Editing an antibody Fv against ThiS

The target is the thiamine biosynthesis protein ThiS from Thermodesulfobacteriota: MQISLNGEKVESERQTLMELILGTGLDPASVVAEVNLKVIRQNSWTKITINEGDDIELLSFVGGG

The starting Fv, with each chain numbered sequentially, is: VH: QVQLVQSGAEVKKPGSSVKVSCKASGGTFSSNSSSWVRQAPGQGLEWMGWIDTKLDYDNYAQKFQGRVIITADESSNTAYMELNSLKSEDTAVYYCAKKTRKEEVGGMVMGLNAFDIWGQGTMVTVSS VL: DIVLTQTPLSLPVSLGDQASISCRSSQSVESLLGINYLHWYLQKPGQSPKLLIYKVSNRFSGVPDRFSGSGSGTDFTLKISRVEAEDLGVYFCSQGVPGQPTTFGAGTKLELK

Predicted starting complex, target first:
């Protein structure tokens, strides 16, 4: 399926937001995720299905872990 | 600095289960993940699965799905791997391993996604 | 799963030789962000594996500069410029593509002639 990830079109076979985030290699502890302009809390990432054309923004914060 | 110390060798009969422990010591690190890899005598490395307790997420190699359970006790800084319905083919050294190293790339925090710390291994022998 | 094919499986050397080990992947080892997650581990006799090279060409902490990694696409190489006795053991390539099951090559045994 084709989605927008941080403003770039990407092809992804991942079905959930959790799988998508893991597929980036970003440190999950540093990530704030938005799907279609709505912030999705970490405990919901496994429950959010990614759909064709979704607009996904991942912000990564540099900080103590 | 951080060390992974595993429980001792075990001899098991076919059809039984084994539970191997892996305790992190020698420092405090916020890694919640635990991975397990095994090596049959004279053979290569075989990944079994992984958990992350903060993400409440696990993933197992298809070969082990339904037979392996990986858990962690954060209060004791200990992870466990339980393998059920043991067969002679499960005779191997079982390693716990962690992906702890991170780097900043382009303003983003990313892991190496490589096993930078390994336990000493636990020999599990399955024989009648 | 991504299959990694190592060649050779056994590499007899004399101390001081150059050594080269190949790892070929059945598909891309890139993450969604375009980073290659091909790693190399060394397992010395009687020891646990240790990380040697990560993300194709980066030496892990404490790894001597006689070890170098290279490659792109699906074709990767580990080189040792001058083999020392402490380098003997089994070398495994591994892919750690984020969000994928980890896999390992079958290993290359570096041993004295």
């Amino acid at each position: 399926m084709q989605i927008s990830l941080n403003g770039e079109k990407v092809e992804s076979e991942r079905q959930t937001l959790m799988e998508l985030i893991l597929g980036t290699g970003l440190d999950p502890a540093s990530v704030v995720a938005e799907v279609n302009l709505k912030v999705i809390r970490q405990n919901s990432w496994t429950k959010i299905t990614i759909n064709e054309g979704d607009d996904i923004e991942l912000l990564s914060f540099v900080g103590g872990g | 600095q951080v060390q992974l110390v595993q429980s001792g060798a075990e001899v098991k009969k076919p059809g039984s289960s084994v539970k191997v422990s892996c305790k992190a010591s020698g420092g405090t690190f916020s890694s919640n993940s635990s991975s397990w890899v095994r090596q049959a005598p004279g053979q290569g490395l075989e990944w079994m699965g992984w958990i992350d307790t903060k993400l409440d997420y696990d993933n197992y190699a298809q070969k082990f799905q339904g037979r392996v359970i990986i858990t962690a006790d954060e209060s004791s800084n200990t992870a466990y791997m339980e393998l059920n319905s043991l067969k002679s083919e499960d005779t191997a050294v079982y390693y716990c391993a962690k992906k702890t190293r991170k780097e900043e790339v382009g303003g983003m925090v990313m892991g190496l996604n490589a096993f930078d710390i390994w336990g000493q291994g636990t020999m599990v022998t399955v024989s009648s | 799963d991504i299959v990694l094919t190592q060649t050779p499986l056994s590499l007899p050397v004399s101390l001081g030789d150059q050594a080269s080990i190949s790892c070929r992947s059945s598909q891309s080892v890139e993450s969604l962000l375009g980073i290659n997650y091909l790693h190399w581990y060394l397992q010395k006799p009687g020891q646990s594996p240790k990380l040697l090279i990560y993300k194709v060409s980066n030496r892990f902490s404490g790894v001597p500069d006689r070890f170098s990694g290279s490659g792109s696409g699906t074709d990767f190489t580990l080189k040792i410029s001058r083999v020392e006795a402490e380098d003997l053991g089994v070398y495994f390539c591994s892919q750690g593509v984020p969000g994928q099951p980890t896999t390992f090559g079958a290993g290359t045994k570096l041993e004295l002639k």

The site centres on the target's helix around Met18 to Thr24 and the following loop, Gly25 to Asp27. Heavy CDR-H2 covers target Met18 and Leu22, CDR-H3 runs along the loop towards Ser60 and Val62, and light CDR-L1 and CDR-L3 meet the helix end. All structures and binding effects here are computed predictions, not measurements. Each mutant is built on the best design so far, the incumbent.

Carrying heavy Lys102→Glu and light Ser31→Tyr, the first mutant is predicted to attach far less firmly. No reliable pose emerges. Heavy Lys102 forms a salt bridge with target Asp27, which glutamate would presumably repel, while tyrosine adds bulk where serine only grazes target Gly23 and Thr24. Either could be responsible.

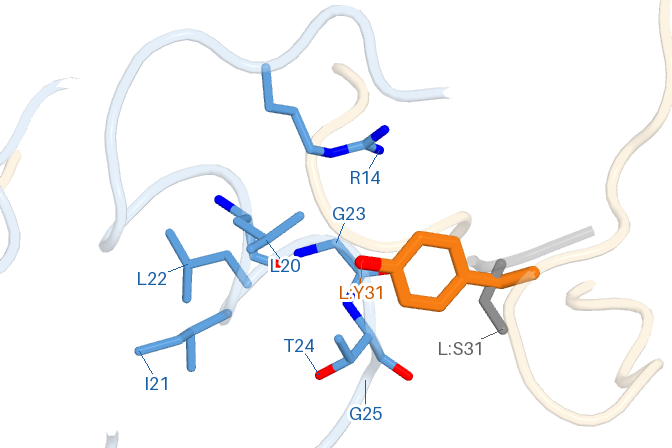
Light Ser31→Tyr overlaid on the earlier pose near target Gly23 and Thr24, with the old side chain gray, the new one orange and the target blue. Throughout, dashed lines are the polar contacts of just the one model drawn; only those that persist from model to model count as bonds in the text.

By the model's reckoning, heavy Gly107→Gln, Met110→Gly and Gly111→Leu with light Gly99→Arg make a much weaker binder, with no dependable placement. Heavy Met110 loses the side chain that covers target Gly25 and Leu26. The glycines all gain bulk close to the target, and heavy Gly111 hydrogen-bonds backbone to backbone with target Gly25, so crowding is plausible.

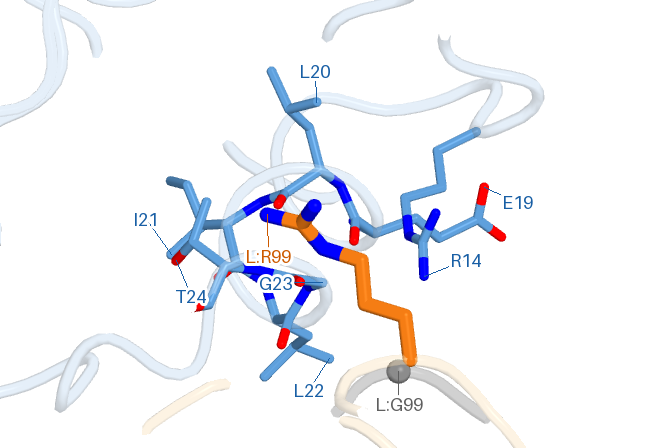
Light Gly99→Arg overlaid on the earlier pose near target Arg14, Leu22 and Gly23.

For heavy Lys102→Asn with light Leu32→Ala, Tyr37→Trp and Pro98→Leu, the computed verdict is a large loss. The pose is uncertain. Asparagine cannot keep the salt bridge to target Asp27, and alanine would give up much of leucine's contact with target Leu20, Gly23 and Thr24. The other edits enlarge residues beside target Gly25.

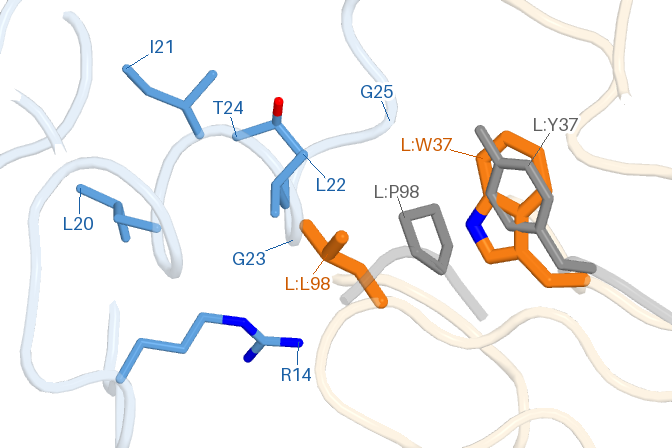
Light Pro98→Leu and Tyr37→Trp overlaid on the earlier pose near target Gly23, Thr24 and Gly25.

The mutant with heavy Phe29→Ser and Val109→Leu and light Pro98→Val and Gln100→Lys looks like a better binder in the model, and becomes the incumbent. Heavy Leu109 keeps the backbone hydrogen bonds to target Asp27 and Ser60 but leaves Val62. Light Val98 trades proline's contacts for target Leu22, and light Lys100 lies against target Arg14. Heavy Asn113 and light Ser31 and Tyr37 engage target Thr24 and Gly25 more closely, suggesting a resettled interface. Heavy position 29 makes no lasting contact, and no single edit can take the credit.

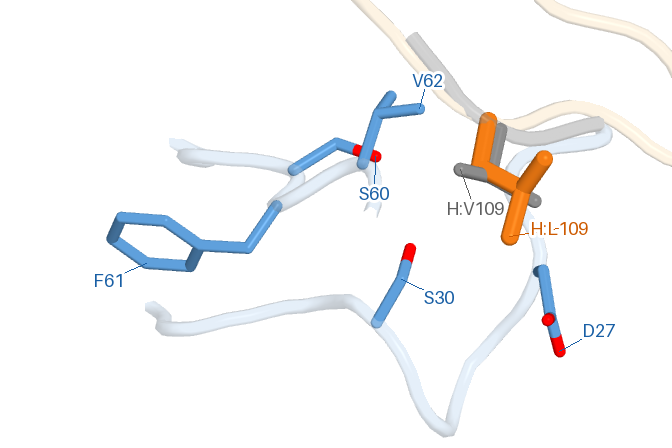
Heavy Val109→Leu beside target Asp27, Ser30, Ser60 and Val62.

With heavy Met108→Val and light Ser31→Thr, Leu33→Trp and Lys100→Glu, attachment is expected to be far weaker. The model cannot settle on a pose. Valine may fall short of methionine's reach to target Leu26 and Ser60, and tryptophan may crowd target Thr24 and Leu26, though the edits are not separable.

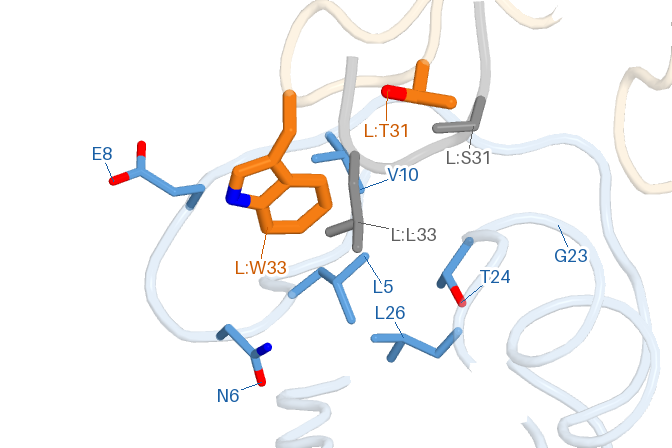
Light Leu33→Trp and Ser31→Thr overlaid on the earlier pose near target Thr24 and Leu26.

The model rates light Ser31→Asp with Leu33→Asn as much weaker than the incumbent, and its placement is unreliable. Light Ser31 hydrogen-bonds to the backbone of target Thr24, and aspartate has no hydroxyl to donate. Asparagine also puts a polar group where leucine meets target Leu26.

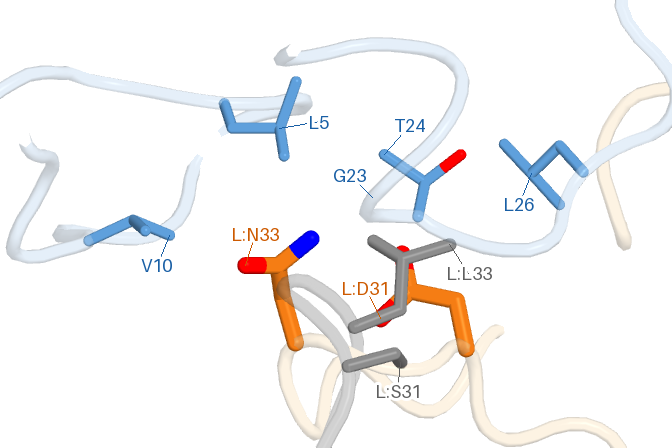
Light Leu33→Asn and Ser31→Asp near target Thr24 and Leu26.

Heavy Leu55→Arg with light Leu33→Tyr comes out as a predicted loss. Arginine retains target Met18, Pro28 and Gln42, adding Trp45 and a hydrogen bond to Gln42, while tyrosine retains target Thr24 and Leu26. However, light Ser31 and Tyr37 loosen from target Thr24 and Gly25. That slippage, or a charge in a largely nonpolar patch, may outweigh the additions.

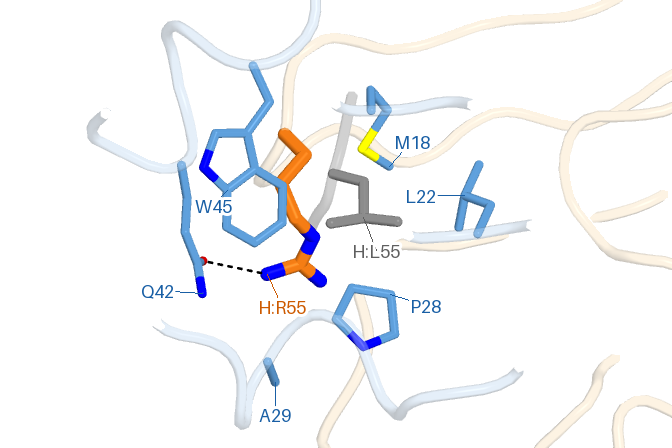
Heavy Leu55→Arg among target Met18, Pro28, Gln42 and Trp45.

The heavy Gly111→Asp, light Tyr37→Arg mutant looks far worse in the prediction, with no trustworthy pose. Both original residues meet target Gly25, glycine through its backbone and tyrosine by close contact. This snug, uncharged spot probably has little room for charged groups.

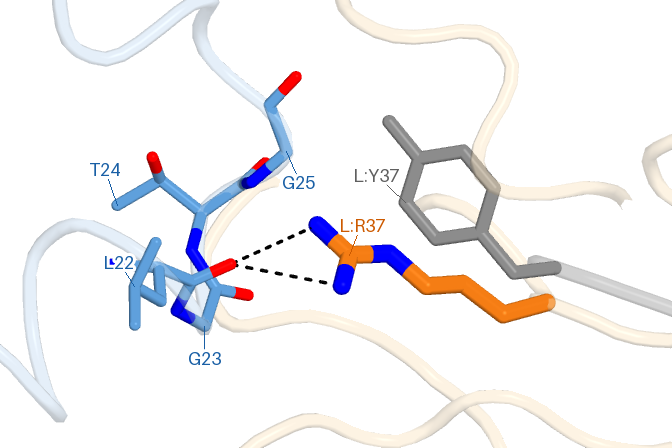
Light Tyr37→Arg near target Thr24 and Gly25.

Carrying heavy Leu55→Ala and Glu104→Gln, the Fv is predicted to hold much less firmly. Its position is unresolved. Alanine would leave a gap against target Met18, Pro28 and Gln42. Glutamine looks the milder change, since the glutamate simply rests on target Val62, but it is not tested alone.

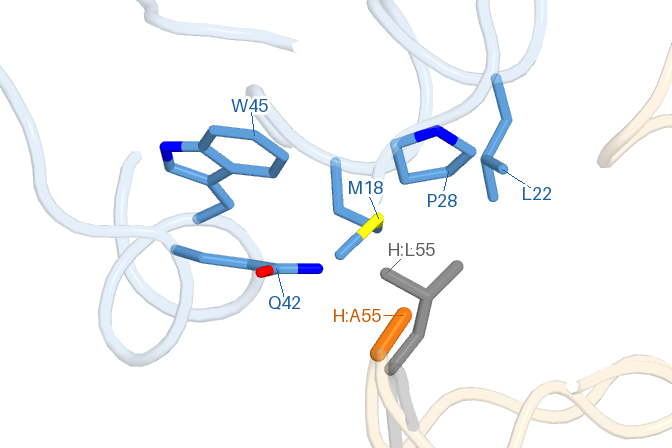
Heavy Leu55→Ala near target Met18, Pro28 and Gln42.

By the model's reckoning, heavy Leu55→Tyr, Gly107→Pro and Leu109→Ile with light Tyr37→Phe bind far more weakly. No convincing pose results. Proline could distort CDR-H3 just before the backbone bonds to target Asp27 and Ser60, and tyrosine may fit the target's Met18 patch poorly. The other edits are conservative, though not thereby cleared.

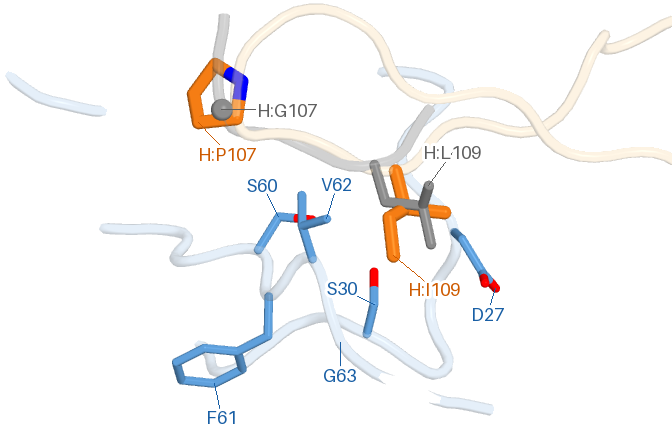
Heavy Leu109→Ile and Gly107→Pro near target Asp27, Ser60 and Val62.

For heavy Asn113→Gly with light Val97→Leu, the computed verdict is a gain, and this mutant takes over. Glycine gives up the hydrogen bond to target Gly25, light Tyr37 eases off the same residue, and leucine still touches target Gly23. Meanwhile light Lys100 reaches target Leu22 and the backbone of Glu19. Trimming the asparagine may let the loops reseat.

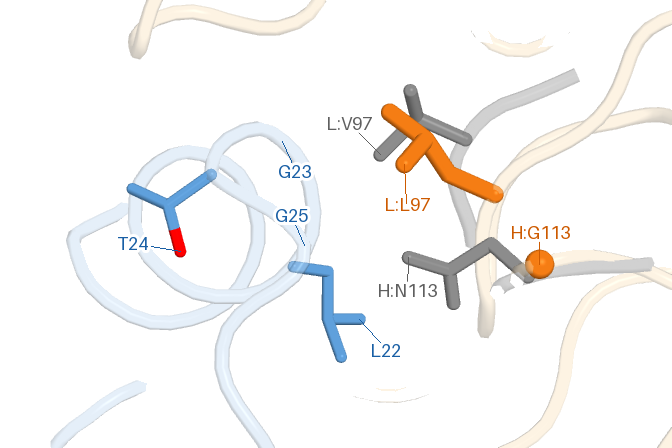
Light Val97→Leu and heavy Asn113→Gly near target Gly23 and Gly25.

Heavy Met110→Tyr with light Val98→Asp looks like a better binder in the model and is carried forward. Tyrosine covers target Gly25 and Leu26 as methionine did, and aspartate, like valine, only skims target Leu22. Light Lys100 exchanges its latest contacts for a salt bridge with target Glu13, a possible indirect source of the gain.

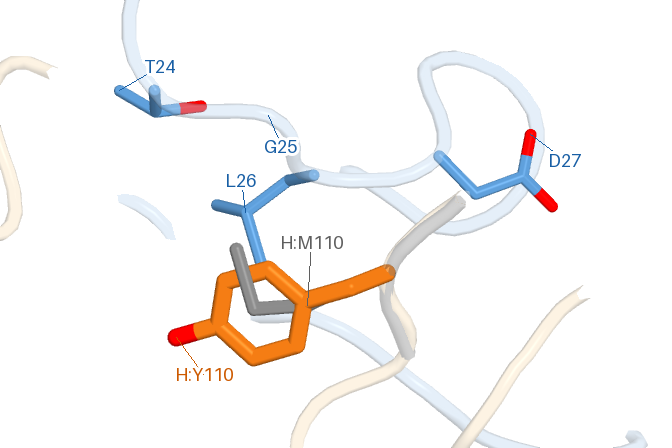
Heavy Met110→Tyr beside target Gly25 and Leu26.

With heavy Leu109→Val and light Leu33→Gln, the Fv is predicted to attach about as firmly, so the incumbent stays. Valine keeps the backbone bonds and swaps target Ser30 for Val62. Glutamine withdraws from target Leu26, perhaps offset by heavy Met108 reaching target Leu59 and light Leu32 reaching target Ser12. Polarity at light position 33 is therefore not always costly.

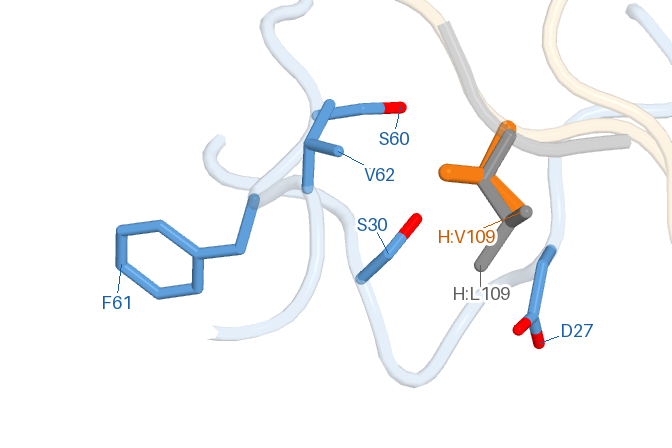
Heavy Leu109→Val beside target Asp27, Ser30 and Val62.

The model finds heavy Lys102→Arg with light Leu97→Glu about as good as the incumbent, which remains. Arginine preserves the salt bridge to target Asp27. Glutamate forms one with target Arg14, but light Lys100 loses target Glu13 and sits near Arg14's like charge, so the effects may cancel.

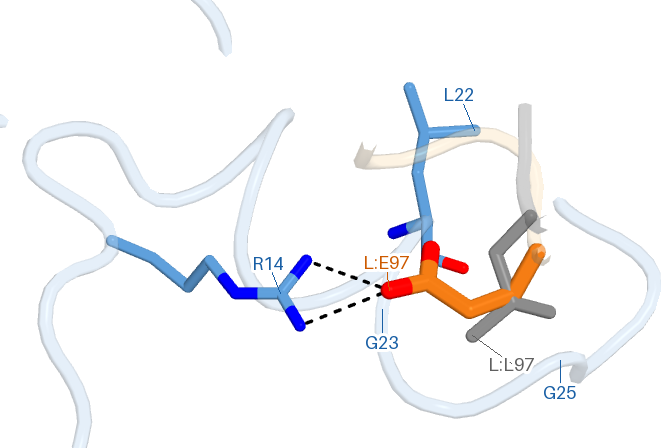
Light Leu97→Glu near target Arg14 and Gly23.

Heavy Tyr110→Met with light Leu97→Val gives a predicted gain and becomes the incumbent. Both restore starting residues, with unchanged target partners. Elsewhere, heavy Tyr57 hydrogen-bonds to target Glu19, light Leu32 reaches target Ser12, and the light Asp98 backbone bonds to target Arg14. The reversal suggests that the earlier gains owed more to their companion edits, heavy Gly113 and light Asp98.

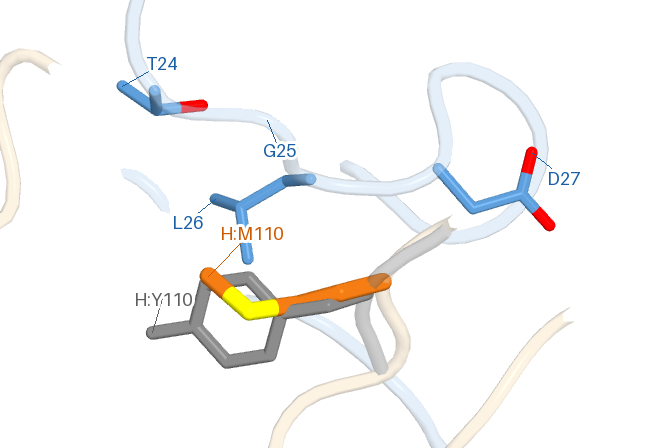
Heavy Tyr110→Met beside target Gly25 and Leu26.

The mutant with heavy Gly107→Ala and light Ser31→Gly, Leu32→Gln and Gly99→Pro looks far worse in the prediction. Glutamine keeps the backbone bond to target Gly23 and adds a bond to Glu11's backbone, while proline meets target Glu19 and Leu22. But light Leu32's contacts with target Ser12 and Gly23 thin out, light Leu33 leaves target Leu26, and heavy Tyr57 loosens from target Glu19. These shifts only partly explain so large a drop.

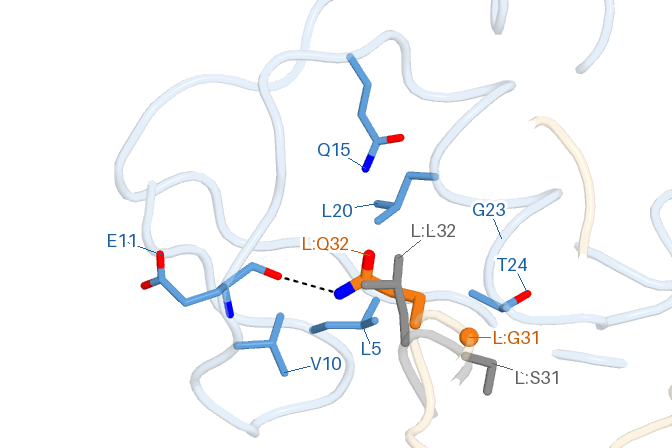
Light Leu32→Gln and Ser31→Gly near target Glu11, Leu20, Gly23 and Thr24.

The best design overall, predicted to bind far better than the start and with a confidently modelled interface, carries heavy Phe29→Ser, Val109→Leu and Asn113→Gly and light Pro98→Asp and Gln100→Lys: VH: QVQLVQSGAEVKKPGSSVKVSCKASGGTSSSNSSSWVRQAPGQGLEWMGWIDTKLDYDNYAQKFQGRVIITADESSNTAYMELNSLKSEDTAVYYCAKKTRKEEVGGMLMGLGAFDIWGQGTMVTVSS VL: DIVLTQTPLSLPVSLGDQASISCRSSQSVESLLGINYLHWYLQKPGQSPKLLIYKVSNRFSGVPDRFSGSGSGTDFTLKISRVEAEDLGVYFCSQGVDGKPTTFGAGTKLELK

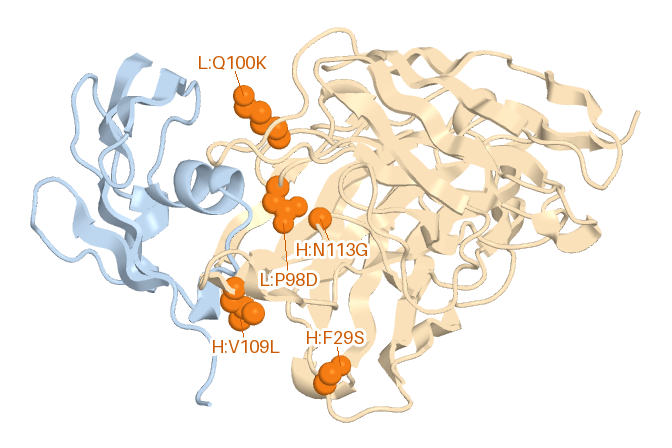
The final complex, target pale blue and Fv pale orange, with side chains that differ from the start as orange spheres.

The predictions favor nonpolar cover for the target's helix and loop: heavy Trp50, Leu55 and Tyr57 over target Met18 and Leu22, light Leu32 over target Leu20 to Thr24, and heavy Met108 and Met110 with light Leu33 around target Leu26. Heavy position 109 supplies backbone bonds to target Asp27 and Ser60, with either leucine or valine. Target Asp27 suits lysine or arginine at heavy 102, and the target's Glu13 and Arg14 edge accommodates light Asp98 and Lys100.

Because the edits come in groups, the cautions are inferences. The predictions disfavor removing the positive charge at heavy 102, replacing heavy Leu55 or light Leu32, enlarging heavy Gly107, heavy Gly111 or light Gly99, and crowding charges against target Gly25. An added hydrogen bond or salt bridge does not guarantee a predicted gain when neighbouring contacts slip.